Target, a winged helix family transcriptional regulator from Paenibacillus protaetiae (possibly one domain of it): MTLSIPERRMWKDKDEIILTPTEWTLVRLLMEREGLGVSRDEILSEVWGRFYVGDLKVVDVNIRRIRQKIEDNPSDPQIIETVWGYGYRWKRSAP

Starting binder, a nanobody numbered sequentially along its chain: EVQLVESGGGVVQPGGSLRLSCVASRISDDDSLEAWYRQTPGNQRDWLATIDYDGNPIYADSVKGRFTVSRDNAKNTVYLQMNSLRPEDTALYYCRDIIDGYWGQGTLVTVSS

In silico complex, binder last:
């Protein structure tokens, strides 16, 4: 996975992954915290803003959509892991 | 890329009504979530209302009872019915796709006597 932060673009090997503005911000947040769980509440606050009024479902919907774009099998994710009862984590890359 | 186009803005007297429309270039899927915001010069965009795919709305206290959000999924369109308009409702009104984070260009509403 390669990011260009100035361009807000992402690649998996040579294939560009087209992300929405929300998906980009979410991916950047998780990758900055690689290996650490980020709670659904923190994701909501960081991605939609501190004063967002709405359902936490927006977090889960965006994770599902990102997985469909970057995972080999979205039903068995190997990049974005669920931290059950808490949130999500970008899986640490092997050394 | 999703494009959102607002329309229906204009000039209206206090106590009047307007109906705004927001047309999306594509339907995403059944977890779509759209919202209306407004902005006055020098201020941040204020949230007004949100509507889910099934038509369930949530309103800001400042507009509850006066504004109604609705949708027509067959037309990829969300509406904002604004009643009992006041001069303080004068603003640029924006449609937002909450899930994906896209904004429309805005439609101007002016309420003046």
């Amino acid at each position: 996975m390669t990011l260009s932060i100035p361009e807000r673009r992402m690649w998996k090997d040579k294939d560009e992954i087209i992300l929405t503005p929300t998906e980009w911000t979410l991916v950047r947040l998780l990758m900055e915290r690689e290996g650490l769980g980020v709670s659904r509440d923190e994701i909501l606050s960081e991605v939609w803003g501190r004063f967002y009024v709405g359902d936490l479902k927006v977090v889960d919907v965006n994770i599902r959509r990102i997985r469909q774009k970057i995972e080999d099998n979205p039903s068995d994710p190997q990049i974005i892991e669920t931290v059950w009862g808490y949130g999500y984590r970008w899986k640490r890359s092997a050394p | 890329e999703v494009q959102l186009v607002e329309s229906g803005g204009g000039v209206v007297q206090p106590g009047g009504s307007l109906r705004l429309s927001c047309v999306a270039s594509r339907i995403s899927d059944d977890d779509s979530l759209e919202a209306w915001y407004r902005q006055t010069p020098g201020n941040q965009r204020d949230w007004l209302a949100t509507i889910d795919y099934d038509g369930n709305p949530i309103y800001a206290d400042s507009v509850k009872g006066r504004f109604t959000v609705s949708r027509d999924n067959a037309k990829n369109t969300v509406y904002l019915q604004m009643n009992s308009l006041r001069p303080e409702d004068t603003a640029l009104y924006y449609c937002r796709d909450i899930i994906d984070g896209y904004w429309g260009q805005g439609t101007l509403v002016t309420v003046s006597s």

The target site combines helical residues (P21, T22, V47, W48, K57, V58, V61, N62, R64, R65) with loop residues (T20, F51, V53, D55). All structures and binding outcomes here come from computation, not experiment. Each step mutates the reference, the best binder so far, and is compared with it.

## Step 1: S28V and E34T

In CDR1, S28 grazes target R65 and E34 has no steady contact. Predicted binding is essentially unchanged, and the reference stays. Neither new residue engages the target, which probably explains the indifference.

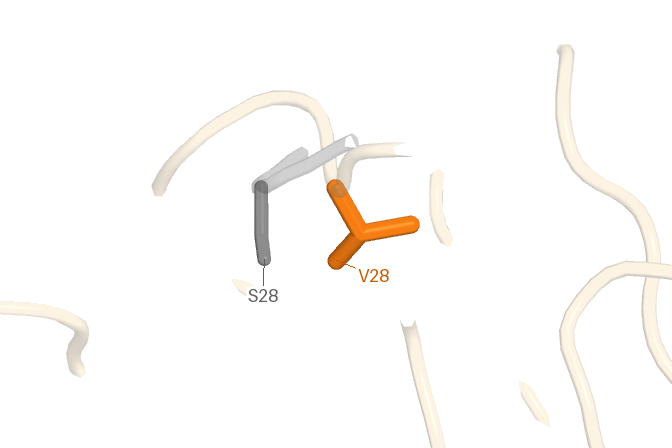
S28V, with the old binder overlaid on the new pose and no target residue near enough to draw; close-ups show old side chains gray, new ones orange and target residues blue. Each close-up shows one of several predicted models, with close polar atoms joined by dashes; the description keeps to bonds found in a majority of the models.

## Step 2: G101A and Y102D

In CDR3, the G101 backbone hydrogen-bonds to target T22, and Y102 rests on target T20 and P21. The pair weakens predicted binding and is dropped. No reliable pose emerges; either crowding by the added methyl or loss of the aromatic ring could be responsible.

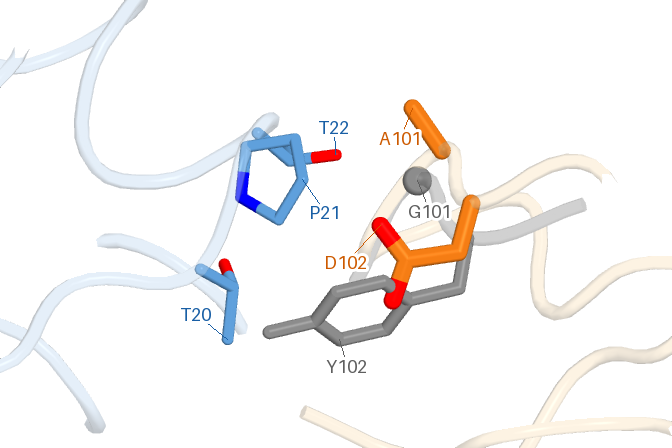
G101A and Y102D, overlaid on the earlier pose beside target T20, P21 and T22.

## Step 3: D31V and I99R

CDR1 residue D31 contacts target V61 and forms salt bridges with R64 and R65. CDR3 residue I99 packs against target V58, and its backbone hydrogen-bonds to T22 and N62. Predicted binding is weaker, so both are kept as they were. The variant's placement is uncertain, but removing an acid and adding a base plausibly suits this arginine-bearing helix poorly.

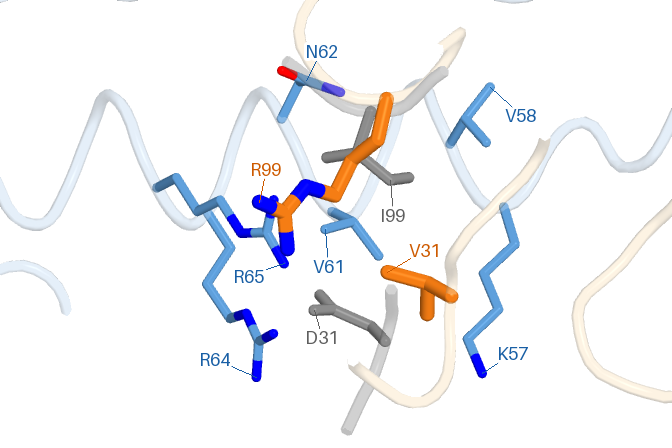
D31V and I99R near target V58, V61, N62, R64 and R65.

## Step 4: G101H

This mutation alone replaces the glycine whose backbone bonds to target T22. The result is weaker predicted binding, and glycine stays. With no dependable pose, the cause is an inference: the position may lack room for a side chain, or need a backbone shape that glycine adopts easily.

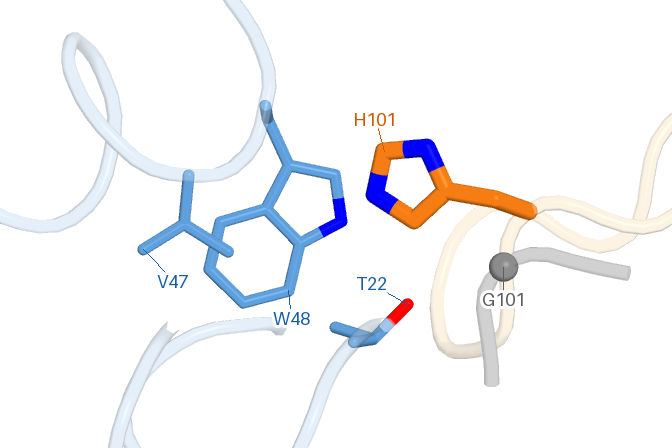
G101H near target T22, V47 and W48.

## Step 5: L33Y

L33, in CDR1, only brushes target Y52 and V58. Predicted binding is stronger, and the variant becomes the reference. Y33 itself just skims target D55 and K57. Elsewhere, binder Y37 gains a hydrogen bond to the target W48 backbone, binder W47 packs against target Y52, and binder I98 against target W48. The benefit may therefore come from a reseating of the binder.

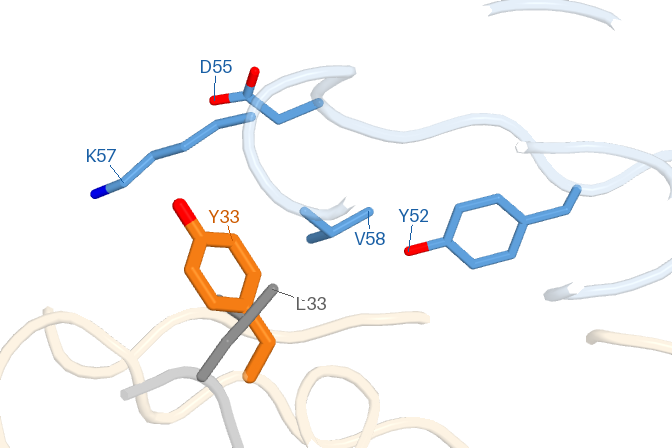
L33Y among target Y52, D55, K57 and V58.

## Step 6: R96S and I99A

In CDR3, R96 hydrogen-bonds to the target V47 backbone, while I99 contacts target T22, V58 and N62. Together the mutations weaken predicted binding and are discarded. The model cannot place this variant confidently. Shortening both side chains probably sacrifices a hydrogen bond and hydrophobic packing, in unknown proportions.

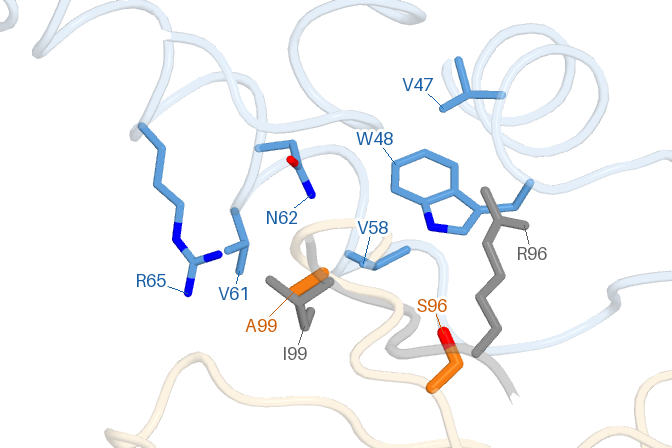
R96S and I99A near target V47, W48, V58 and N62.

## Step 7: D31E and I98L

D31 now forms a salt bridge only with target R65. I98, in CDR3, lies against target W48 and Y52 and bonds to W48 through its backbone. Stronger predicted binding makes this the new reference.

L98 keeps the same contacts, while E31 reaches target V61, R64 and R65. Binder Y33 gains packing and a hydrogen bond with target D55, although binder Y37 loses its bond and binder R26 approaches the like-charged target R65. Glutamate's longer reach may help, but neither mutation is tested alone.

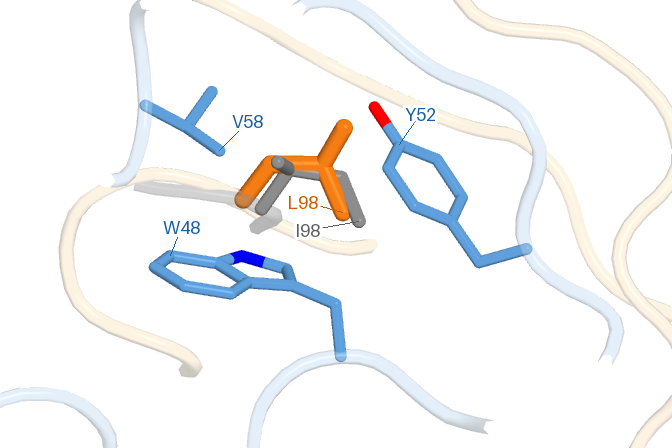
I98L beside target W48, Y52 and V58.

## Step 8: D30E

CDR1 residue D30 makes glancing contact with target K57. Predicted binding holds level, and the mutation is not adopted. E30 is equally peripheral, so the extra length apparently finds no useful partner.

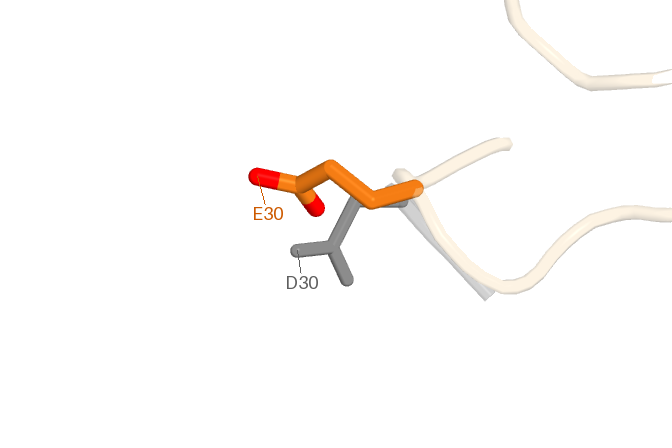
D30E, with no target residue near enough to draw.

## Step 9: D100N and Y102W

D100, in CDR3, packs against target T20, bonds to T22 through its backbone and forms a salt bridge with R65, but lies near the acidic E23. Y102 rests on target P21. Predicted binding is about the same, leaving the reference in place.

N100 trades the salt bridge for a hydrogen bond to target R65 and adds a backbone bond to T20, while W102 still covers P21. The like-charge approaches to target E23 and R65 disappear, so gains and losses may cancel.

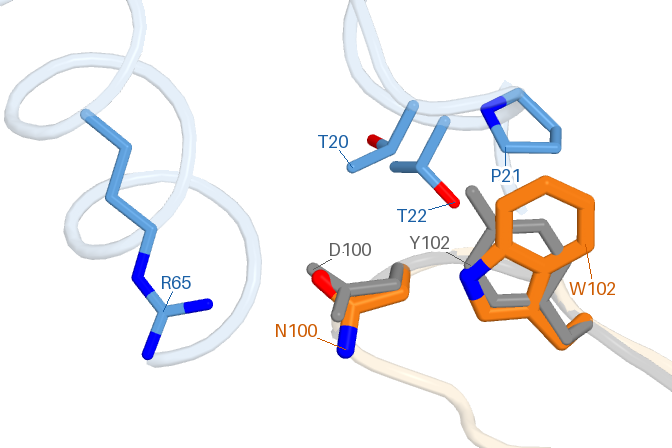
D100N and Y102W beside target T20, P21, T22 and R65.

## Step 10: Y33R and D100E

Y33 hydrogen-bonds to target D55 and packs against D55, K57 and V58; D100 contacts target T20, T22 and R65, near E23. This pair strengthens predicted binding and is carried forward.

R33 forms a salt bridge with target D55 and still packs against V58, despite nearby K57. E100 retains the aspartate's favorable contacts without the approach to target E23, though binder I99 loses its backbone bond to T22. Better charge matching at either position could explain the gain.

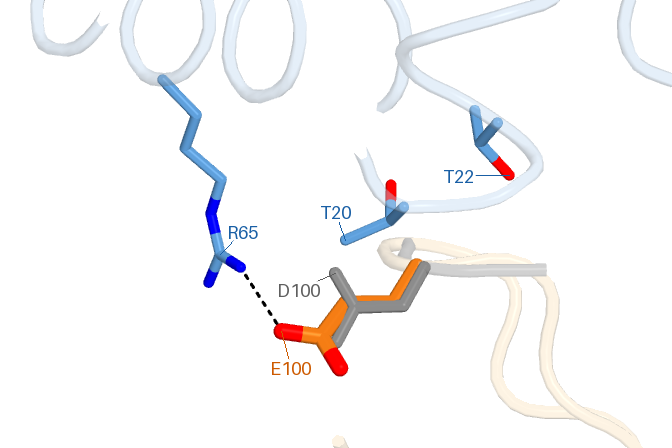
D100E beside target T20, T22 and R65.

## Step 11: T50W

T50, in CDR2, lightly touches target Y52 and V53. There is no appreciable change in predicted binding, and threonine remains. W50 spreads across target Y52, G54 and D55 and hydrogen-bonds to the V53 backbone. Why these added contacts bring no benefit is unclear.

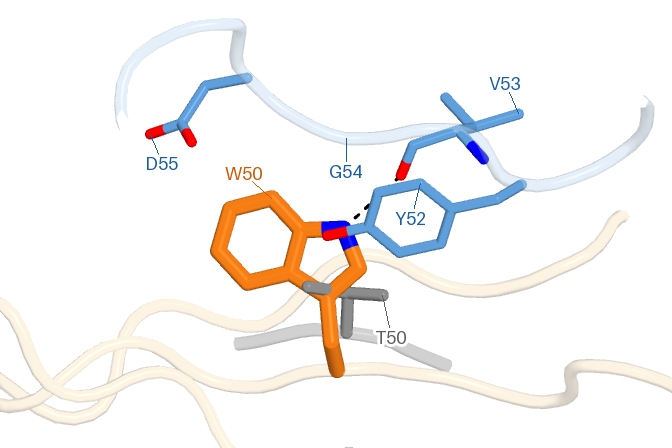
T50W against target Y52, V53, G54 and D55.

## Step 12: D52E and G101D

CDR2 residue D52 has no lasting target contact, whereas the G101 backbone bonds to target T22. Predicted binding is much weaker, and the variant is set aside. It yields no trustworthy pose. Given step 4, losing glycine is the likelier cause, although D52E may contribute.

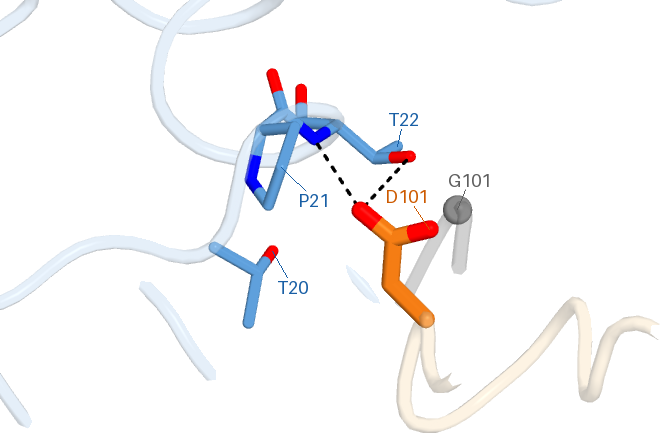
G101D near target T20, P21 and T22.

## Step 13: T50Y

The mutation replaces the threonine that skims target Y52 and V53. Predicted binding is stronger, and the reference now includes Y50. The tyrosine packs against target D55 and hydrogen-bonds to it. Tryptophan also packs there but lacks that bond, suggesting that a well-placed hydroxyl matters more than bulk.

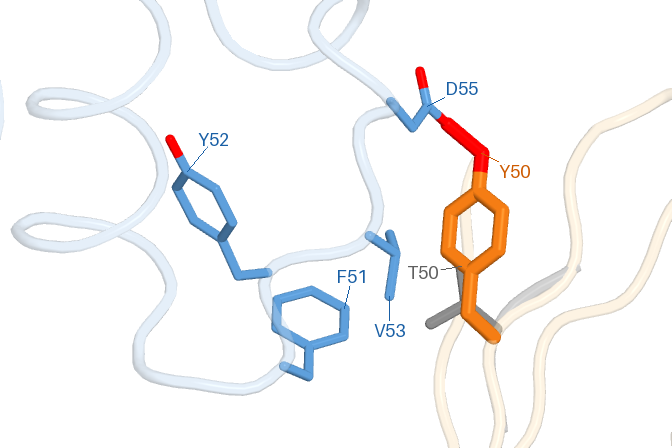
T50Y beside target F51, Y52, V53 and D55.

## Step 14: R33Y and E34T

R33 packs against target D55 and V58 and forms a salt bridge with D55, close to K57; E34 has no steady contact. Predicted binding weakens, so the reference stands. Y33 keeps the packing but offers target D55 only a hydrogen bond, and binder Y50 loses its own bond to D55. Since E34T accompanied no change in step 1, R33Y is the likelier cause.

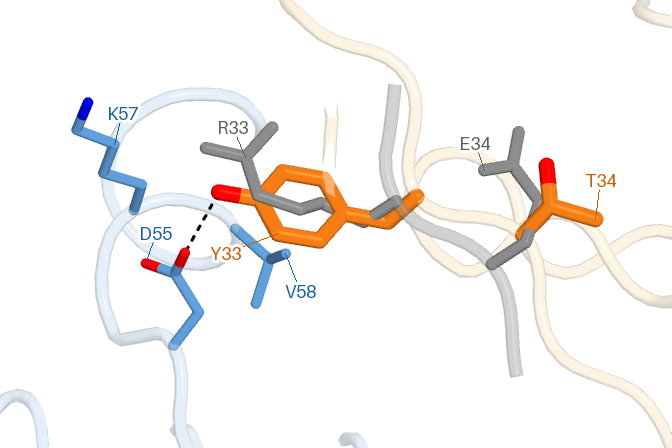
R33Y and E34T, with target D55, K57 and V58.

## Step 15: R33Y and I58K

R33 pairs with target D55, and CDR2 residue I58 packs against target V53. The variant has weaker predicted binding and is not kept. K58 still contacts target V53, but Y33 again replaces the salt bridge with a hydrogen bond, and binder Y50 again loses its bond. Any separate effect of the lysine is unresolved.

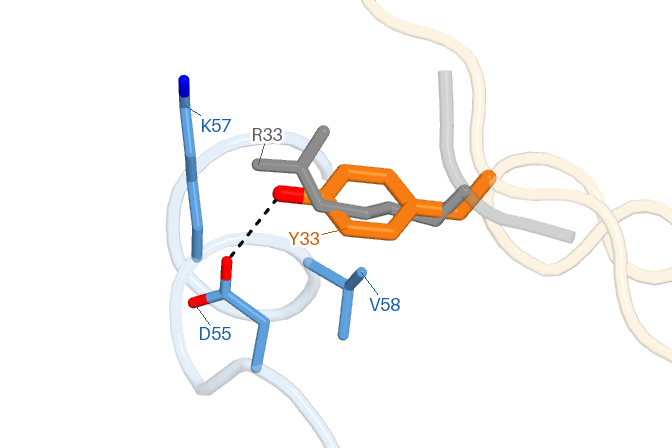
R33Y near target D55, K57 and V58.

## Step 16: R33Y and D52S

The mutations replace the arginine bridging to target D55 and an aspartate without steady contact. Predicted binding is weaker, and the reference is retained. S52 stays off the target, while Y33 packs against target D55 and V58 and hydrogen-bonds to D55. All three R33Y variants lose the salt bridge, making it the most plausible common cause, though R33Y is never tested alone.

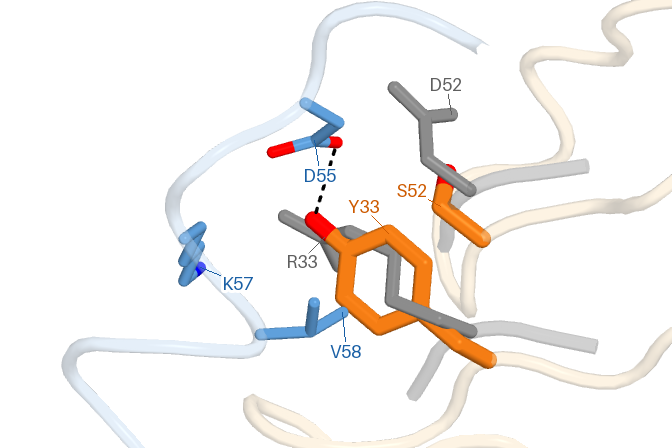
R33Y and D52S, with target D55, K57 and V58.

## Final design and target preferences

The best design is the step 13 variant: EVQLVESGGGVVQPGGSLRLSCVASRISDDESREAWYRQTPGNQRDWLAYIDYDGNPIYADSVKGRFTVSRDNAKNTVYLQMNSLRPEDTALYYCRDLIEGYWGQGTLVTVSS

It differs from the start by D31E, L33R, T50Y, I98L and D100E. Its predicted binding is much stronger, with moderate confidence in the modelled interface.

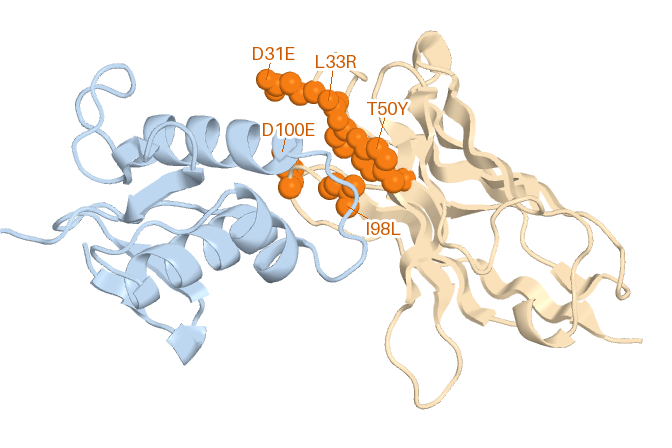
The final complex, with the target pale blue, the binder pale orange and side chains that differ from the start as orange spheres.

The predictions favor charges matched to each part of the site: glutamates at binder positions 31 and 100 facing target R64 and R65, and arginine at 33 facing target D55, supported by the tyrosine hydroxyl at 50. They also favor a CDR3 that combines backbone hydrogen bonds with hydrophobic packing: leucine at 98 on target W48, isoleucine at 99 on target V58 and V61, glycine at 101 by target T22, and an aromatic ring at 102 on target P21.

Above all, the predictions argue against replacing binder G101 or giving up R33. Paired mutations also caution against shrinking R96 and I99, or making this interface more positive at positions 31 and 99. The changes tried at peripheral positions 28, 30 and 34 offer no predicted gain, nor does tryptophan's bulk at 50.